# A minibinder against a DUF488 domain-containing protein

The target was a DUF488 domain-containing protein, possibly a single domain of it, and the binder was a helical minibinder of 93 residues. The site combined a strand, several loops and one face of a target helix, mixing hydrophobic side chains with charged ones. Nothing here was measured: the structures were predicted, and every effect on binding was a computational judgment of the modelled interface.

Target: MPSLYSSKVKRSYGGILDKGGQMTVTTKRIYEPYAKRDGLRIFVDRLWARGLSKEDAHVDIWLKDIAPSDGLRKWFGHDPEKWQEFKKRYKAELKTNEALIELKKYARKQNITLLYGAKDERHNQAVVLKELL

Starting design: DAELRRAIRRIYRRLMRALERRARRSPRVRRLLERVRRAGTEDEFVEGFAGSEQAQDAENEPALAIAAVRHMAREYGLSSDDRSDLFRAMFLD

Predicted complex (target, then binder):
């Protein structure tokens, strides 16, 4: 029998919130290693990650429908000078996207990590999604 | 450990009820539910998962639920699409 000396955190299955009472949202390249603190791992690219098997990616949900439209993605081309306009156009696409409603539900219930493939860690769609959560 | 097993059983039953509801509206989820039922029983799942490091390391019920879905998908050999459907059933219903 687990002893009465077990940590309440390890044996309690009631909810335990961090100090702010808020779930966390993190962004992370899909090629970075899995970490337990990642929580629910949600991949937000439209296309699967090159050179990474689905087994090795540890993706819980591939939410491809939340990704920028192909036209917007190609126009952006990861150009930092287009970043402010990209954010504006992507947020406009997201206003009518049911996948954002789904993503918000996940973020309210547990910690989540938004996974993306792009090398530019500051100028990608996951950064925009984090701002909206 | 009885408390851990009770929590896992609650999670399993919640997941199975959600899959049953979704299966009425979705042939894809119906086939997923059939694969899950053929792969193991409730008791087999509870005992197998309770013995895992992931179950024992979970700090709260949401973390335990995430670990449970991951465990089911891995141990039952489910596809990434099936795994996504399990997570939707667990966390959107």
């Amino acid at each position: 029998m687990p002893s009465l000396y077990s940590s309440k955190v390890k044996r309690s299955y009631g909810g335990i919130l961090d100090k702010g009472g808020q779930m966390t949202v993190t962004t992370k390249r899909i090629y970075e290693p899995y970490a337990k603190r990642d929580g629910l791992r949600i991949f937000v690219d439209r296309l699967w990650a090159r050179g990474l098997s689905k087994e090795d990616a540890h993706v819980d949900i591939w939410l491809k429908d939340i990704a920028p439209s192909d036209g917007l993605r190609k126009w952006f081309g990861h150009d930092p000078e287009k970043w402010q306009e990209f954010k504006k156009r992507y947020k406009a696409e997201l206003k009518t996207n049911e996948a954002l409603i789904e993503l918000k539900k996940y973020a309210r219930k547990q910690n989540i990590t938004l996974l993306y493939g792009a090398k530019d860690e500051r100028h990608n769609q996951a950064v925009v999604l984090k701002e909206l959560l | 450990d009885a408390e851990l097993r009770r929590a896992i059983r609650r999670i399993y039953r919640r997941l199975m009820r959600a899959l049953e509801r979704r299966a009425r509206r979705s042939p894809r989820v119906r086939r997923l539910l059939e694969r899950v039922r053929r792969a193991g029983t409730e008791d087999e799942f509870v005992e197998g998962f309770a013995g895992s490091e992931q179950a024992q390391d979970a700090e709260n019920e949401p973390a335990l639920a995430i670990a449970a879905v991951r465990h089911m998908a891995r141990e039952y050999g489910l596809s990434s699409d099936d795994r996504s459907d399990l997570f939707r059933a667990m966390f959107l219903d």

At the start, binder helices 5 and 6 lay across target L40, D60, I61 and the stretch from E102 to Q110, while helix 1 leaned on target Y13. Each candidate was built from the working design, the best up to that point, and compared with it.

## The rim and the surface around target L40 and D60

The first candidate carried E59K, in a binder loop where the glutamate grazed target S12 and K36. Predicted binding came out about equal to the starting design's. The lysine brushed only S12, and binder R83 lost its hydrogen bond to the backbone of target V59. So marginal a position seemed to tolerate either charge.

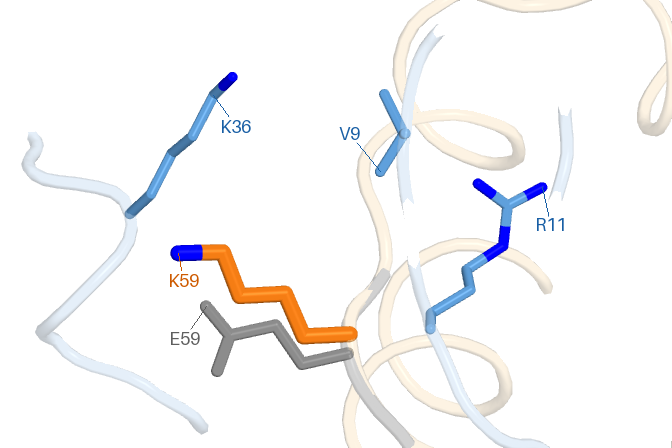
Binder E59K near target V9, R11 and K36, with the old side chain gray, the new one orange and target residues blue. Here and below, any dashes link polar atoms that lie close in one sampled model; the text counts only contacts that most of the models share.

R83F replaced that hydrogen-bonding arginine in helix 6. It was a predicted loss for binding. The phenylalanine only skimmed target V59 and D60, although binder I66 gained contact with target G39, and binder F91 with target L40. A large ring with little to bury against probably suited this polar edge poorly.

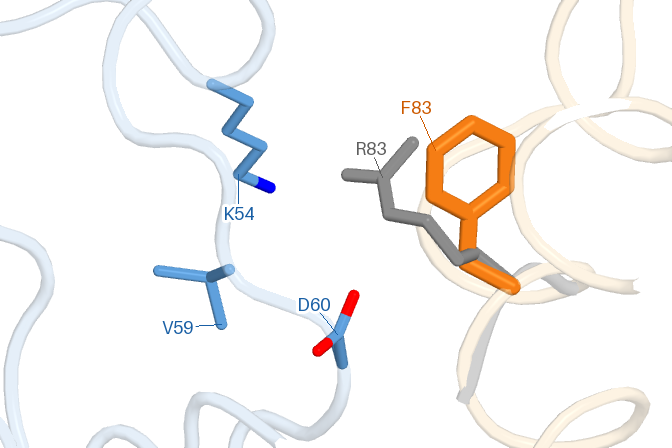
Binder R83F beside target K54, V59 and D60.

I66A shortened a helix 5 side chain that rested against target L40 and Q110. The variant was expected to bind more weakly. Alanine hardly reached Q110 and left L40 altogether, while the links from binder R70 to target Y34 and from binder D1 to target R11 disappeared. The isoleucine's bulk presumably helped seat the helix.

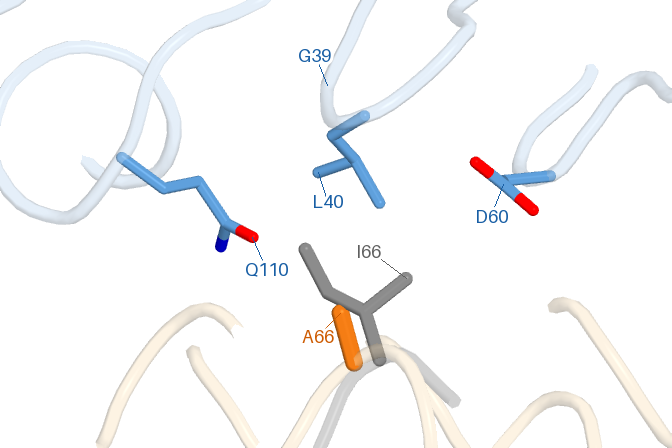
Binder I66A with target G39, L40, D60 and Q110.

## Helix 1 and the face of helix 6

The next candidate combined E3L and R83N. In helix 1, E3 had lain against target Y13, while R83 had bonded to the target's V59 backbone. The computed verdict was stabilizing for binding, and this became the working design. The binder shifted: L3 made no lasting contact, binder L4 and A7 left Y13, and the D1 salt bridge to target R11 was lost. N83 only grazed target V59 and D60. These losses did not explain the gain, though they suggested that helix 1's hold was dispensable.

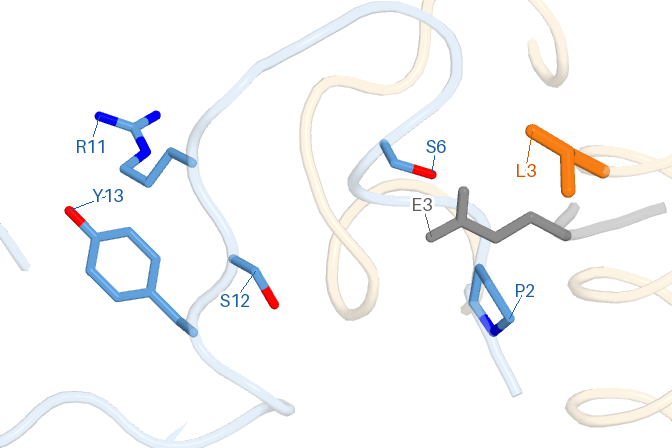
Binder E3L with target P2, S6, R11, S12 and Y13.

S84Q and L92D both altered helix 6, where S84 hydrogen-bonded to the backbone of target W62 and L92 nestled against target E102, K105 and Y106. With the pair, modelled binding came out about level, and neither was kept. Q84 retained the bond and added packing against W62. D92 formed a salt bridge with K105 but sat near the like charge of E102. Favorable and unfavorable effects may have cancelled.

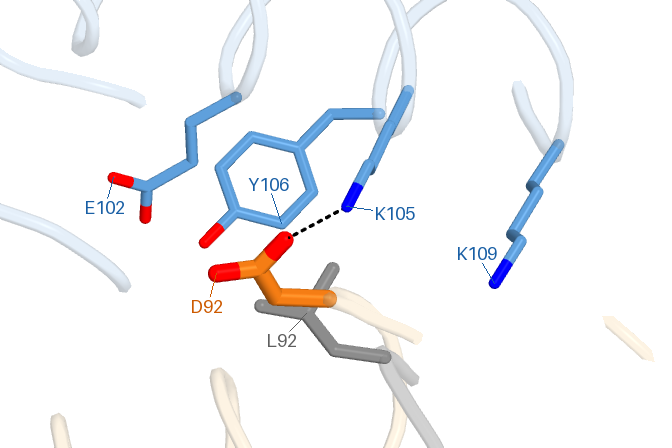
Binder L92D among target E102, K105, Y106 and K109.

N83R restored arginine where the asparagine lightly touched target V59 and D60. It was a loss for predicted binding, even though the arginine regained the V59 backbone bond and formed a salt bridge with D60. The binder shifted again. This reversal indicated that N83 had contributed to the earlier gain. Since phenylalanine had also fared poorly, a compact polar residue perhaps allowed better seating than a large one.

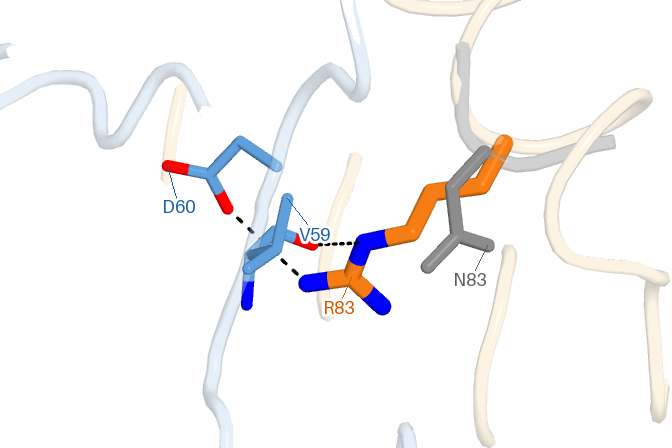
Binder N83R beside target V59 and D60.

## Helix 5 and the loop before it

I66L exchanged the isoleucine, now lying against target G39 and L40, for its isomer. The variant was predicted to bind far more weakly. Leucine touched the same residues, so the contacts alone offered no explanation. Isoleucine branches closer to the backbone, and that shape may have mattered against a surface as shallow as a glycine provides.

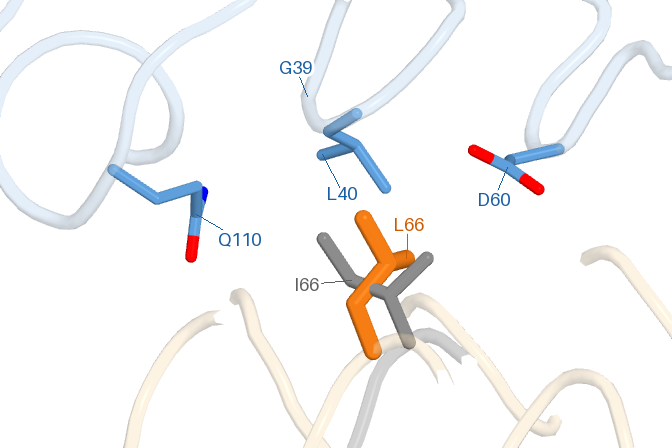
Binder I66L with target G39, L40, D60 and Q110.

I66H put a polar ring in place of the same isoleucine over target G39 and L40. The computed verdict was strongly destabilizing, and the binder could no longer be placed reliably on the target. Together, alanine, leucine and histidine implied that this spot was selective for isoleucine's size, shape and nonpolar character.

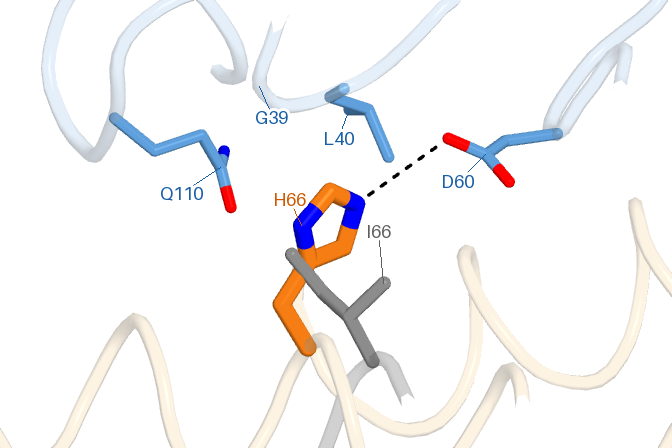
Binder I66H with target G39, L40, D60 and Q110.

P62K replaced a helix 5 proline that brushed target G15, K109 and Q110. With lysine, predicted binding came out weaker. The new side chain remained in slight contact with K109 and Q110. Positive charge near K109 may have been unwelcome, or proline's rigidity may have helped set the start of the helix.

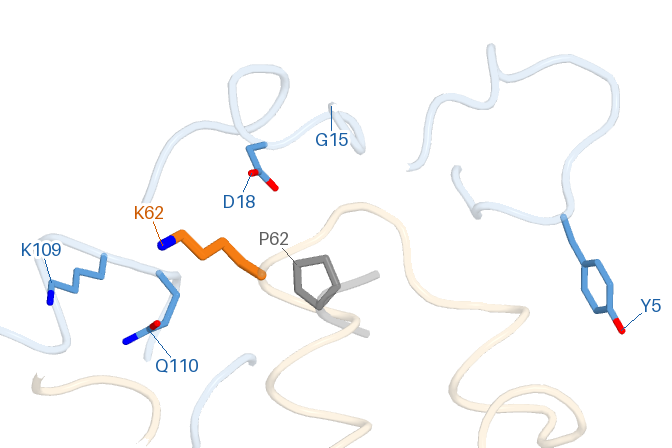
Binder P62K near target Y5, G15, D18, K109 and Q110.

E59A trimmed the loop glutamate, which by then only grazed target R11. The substitution was binding-neutral in the prediction and was not adopted. Alanine brushed target L4, and binder D57 gained a salt bridge with target K36. As with lysine, the side chain at position 59 appeared to matter little.

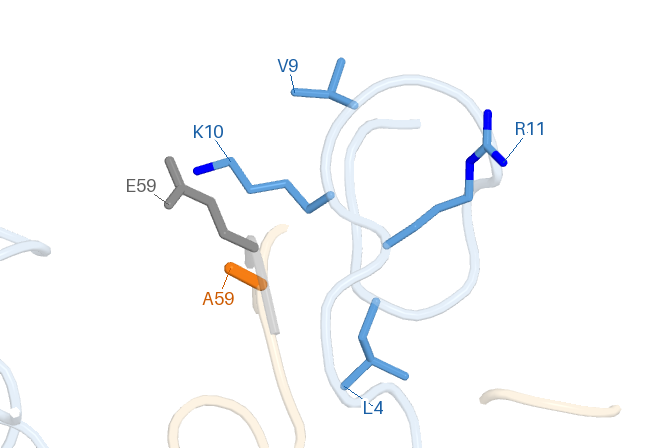
Binder E59A near target L4, V9, K10 and R11.

R70L removed a helix 5 arginine that hydrogen-bonded to target Y34 and the G39 backbone and formed a salt bridge with target D60. The variant was expected to bind far more weakly, and no dependable bound arrangement emerged. Leucine can supply neither charge nor side-chain hydrogen bonds, so the arginine's network had likely served as an anchor.

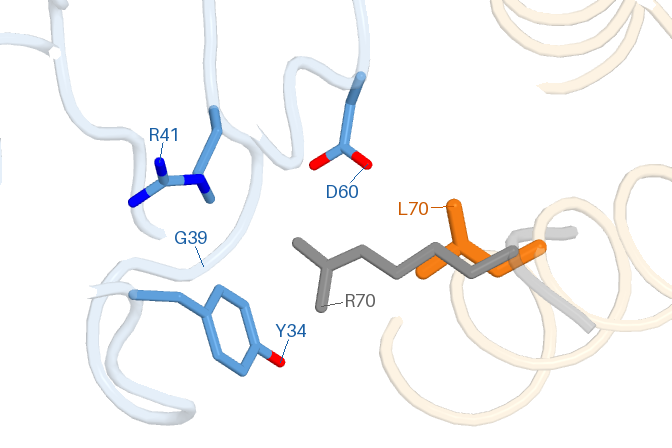
Binder R70L with target Y34, G39, R41 and D60.

## Helix 6 along target D60 to W62

F87M changed a binder phenylalanine that sat against target L40, D60 and I61. The computed verdict was stabilizing, and M87 entered the working design. Methionine met the same residues, and binder S84 gained a hydrogen bond to the D60 backbone. A flexible, unbranched side chain probably followed this surface better than a rigid ring.

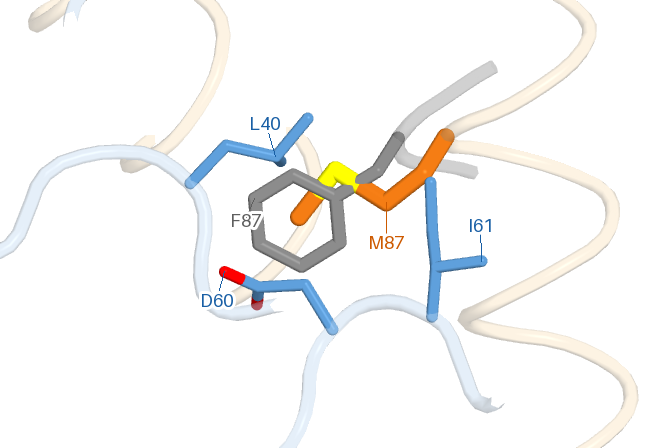
Binder F87M against target L40, D60 and I61.

S84W replaced the serine making that bond to target D60. With tryptophan, predicted binding came out stronger, and the substitution was carried forward. W84 spread across target K54, D60, I61 and W62 and hydrogen-bonded to the V59 backbone, while binder F91 gained contact with target L40. The indole pairs a broad nonpolar face with a hydrogen-bond donor, and it plausibly covered more of this patch than serine or the earlier glutamine could.

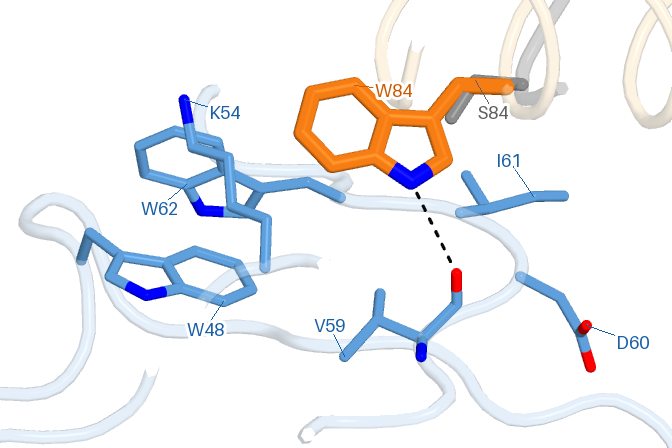
Binder S84W among target W48, K54, V59, D60, I61 and W62.

## The periphery near target Y13

R10V and D93E came together, at a helix 1 arginine that skimmed target Y13 and a terminal aspartate that skimmed target K109. The pair was predicted to be binding-neutral and was set aside. V10 had no persistent target contact, and E93 touched K109 as lightly as before. Both positions seemed too peripheral to matter much.

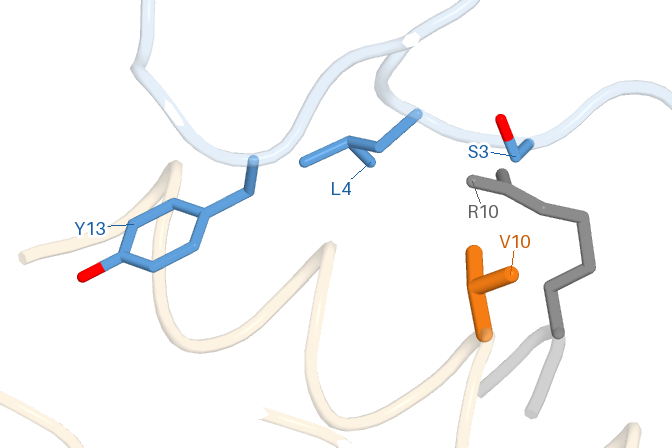
Binder R10V near target S3, L4 and Y13.

L64V altered a helix 5 leucine that no longer held any steady contact with the target. The variant was expected to bind on par with the working design, which stayed unchanged. Valine settled against target Y13, and binder E61 formed a backbone-to-backbone hydrogen bond with target S12. Extra contact with this loop apparently added little.

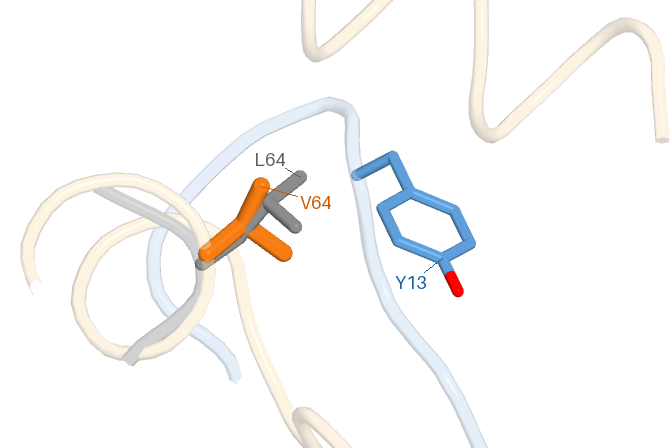
Binder L64V beside target Y13.

R10E reversed the charge of the binder arginine at the fringe of target Y13. The computed verdict was neutral, and arginine stayed. The glutamate made no lasting contact, the binder shifted, and its W84 picked up packing against target V59. As with valine, the result suggested that the charge at position 10 was unimportant.

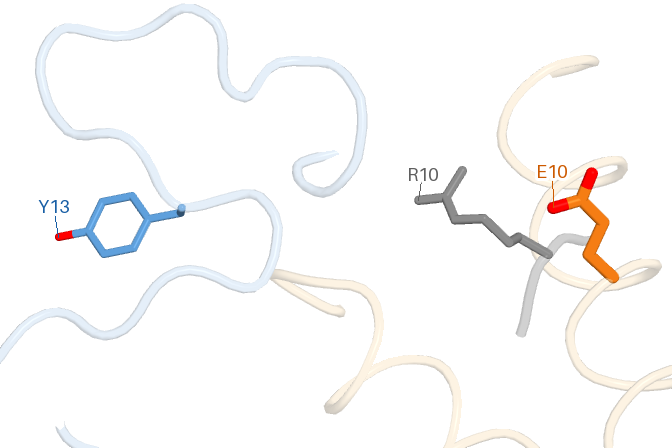
Binder R10E near target Y13.

A58Q lengthened a binder loop residue that had no regular target partner. With glutamine, modelled binding came out about equal, so alanine was retained. Q58 grazed target L4 and K8, and binder W84 again reached target V59. Such glancing contact probably buried too little surface to help.

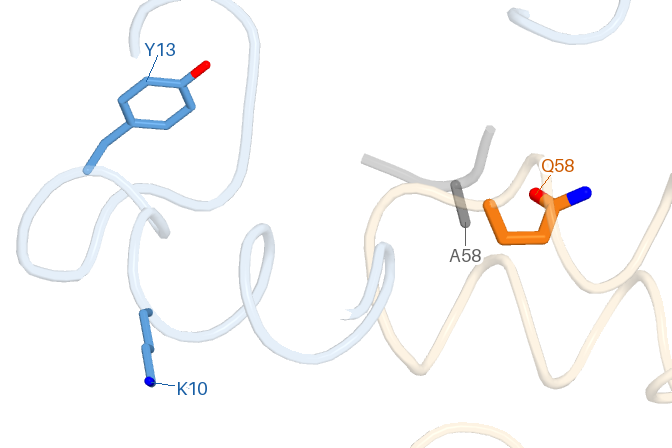
Binder A58Q near target K10 and Y13.

## Helix 6 between target I61 and Y106

M87I and F91L were made together. Binder M87 had been resting on target D60 and I61, while binder F91 lay against target L40, Y106 and Q110 and made a backbone hydrogen bond to K109. The pair was a predicted loss and was not kept. I87 added contact with L40, and L91 kept all but Q110, which binder I66 now touched. Binder R70 lost its bond to target Y34. A stiffer residue at 87 or a smaller one at 91 could have disturbed the fit, but neither was tested alone.

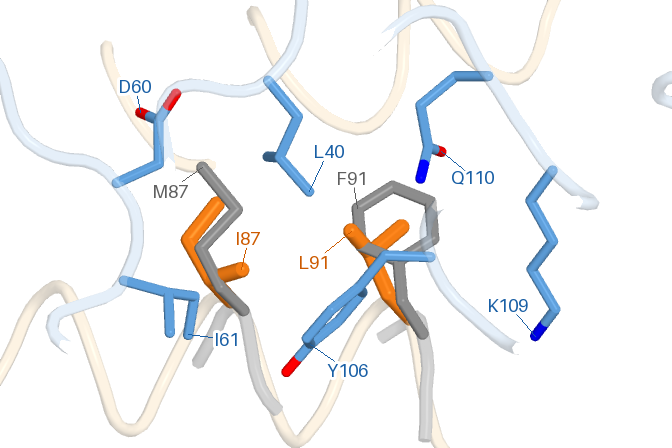
Binder M87I and F91L with target L40, D60, I61, Y106, K109 and Q110.

## The resulting interface

The best design overall carried E3L, R83N, S84W and F87M. Its predicted binding was far better than the starting design's, and its interface was modelled with confidence.

Final design: DALLRRAIRRIYRRLMRALERRARRSPRVRRLLERVRRAGTEDEFVEGFAGSEQAQDAENEPALAIAAVRHMAREYGLSSDDNWDLMRAMFLD

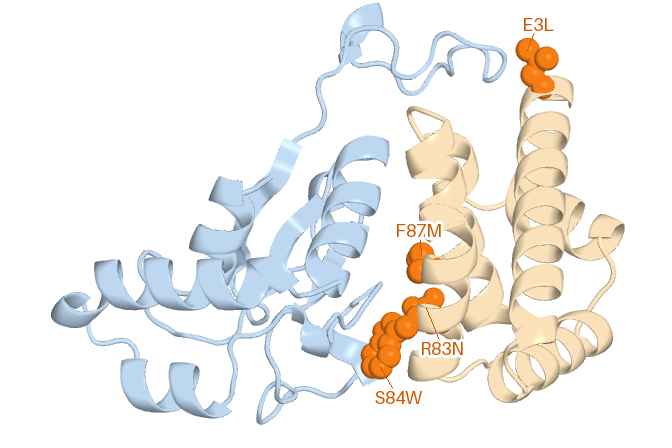
The whole final complex, with the target pale blue, the binder pale orange and the side chains that differ from the start as orange spheres.

The predictions favored an interface carried by binder helices 5 and 6. Helix 5 needed isoleucine at 66, over target G39 and L40, and arginine at 70, joining target Y34, G39 and D60. Helix 6 did best with a compact polar residue at 83, tryptophan at 84 across target K54 and V59 to W62, and flexible methionine at 87 against target D60 and I61. Around these, binder S80 met target K54, R88 paired with target E102, and F91 and L92 covered the surface around target Y106, though none of these was varied alone.

The predictions argued most strongly against leucine or histidine at 66 and leucine at 70. They also disfavored alanine at 66, arginine or phenylalanine at 83, lysine for proline at 62, and M87I combined with F91L. Changes at binder positions 10, 58, 59 and 64, out toward the target's N-terminal region, offered little predicted benefit even when they added contacts.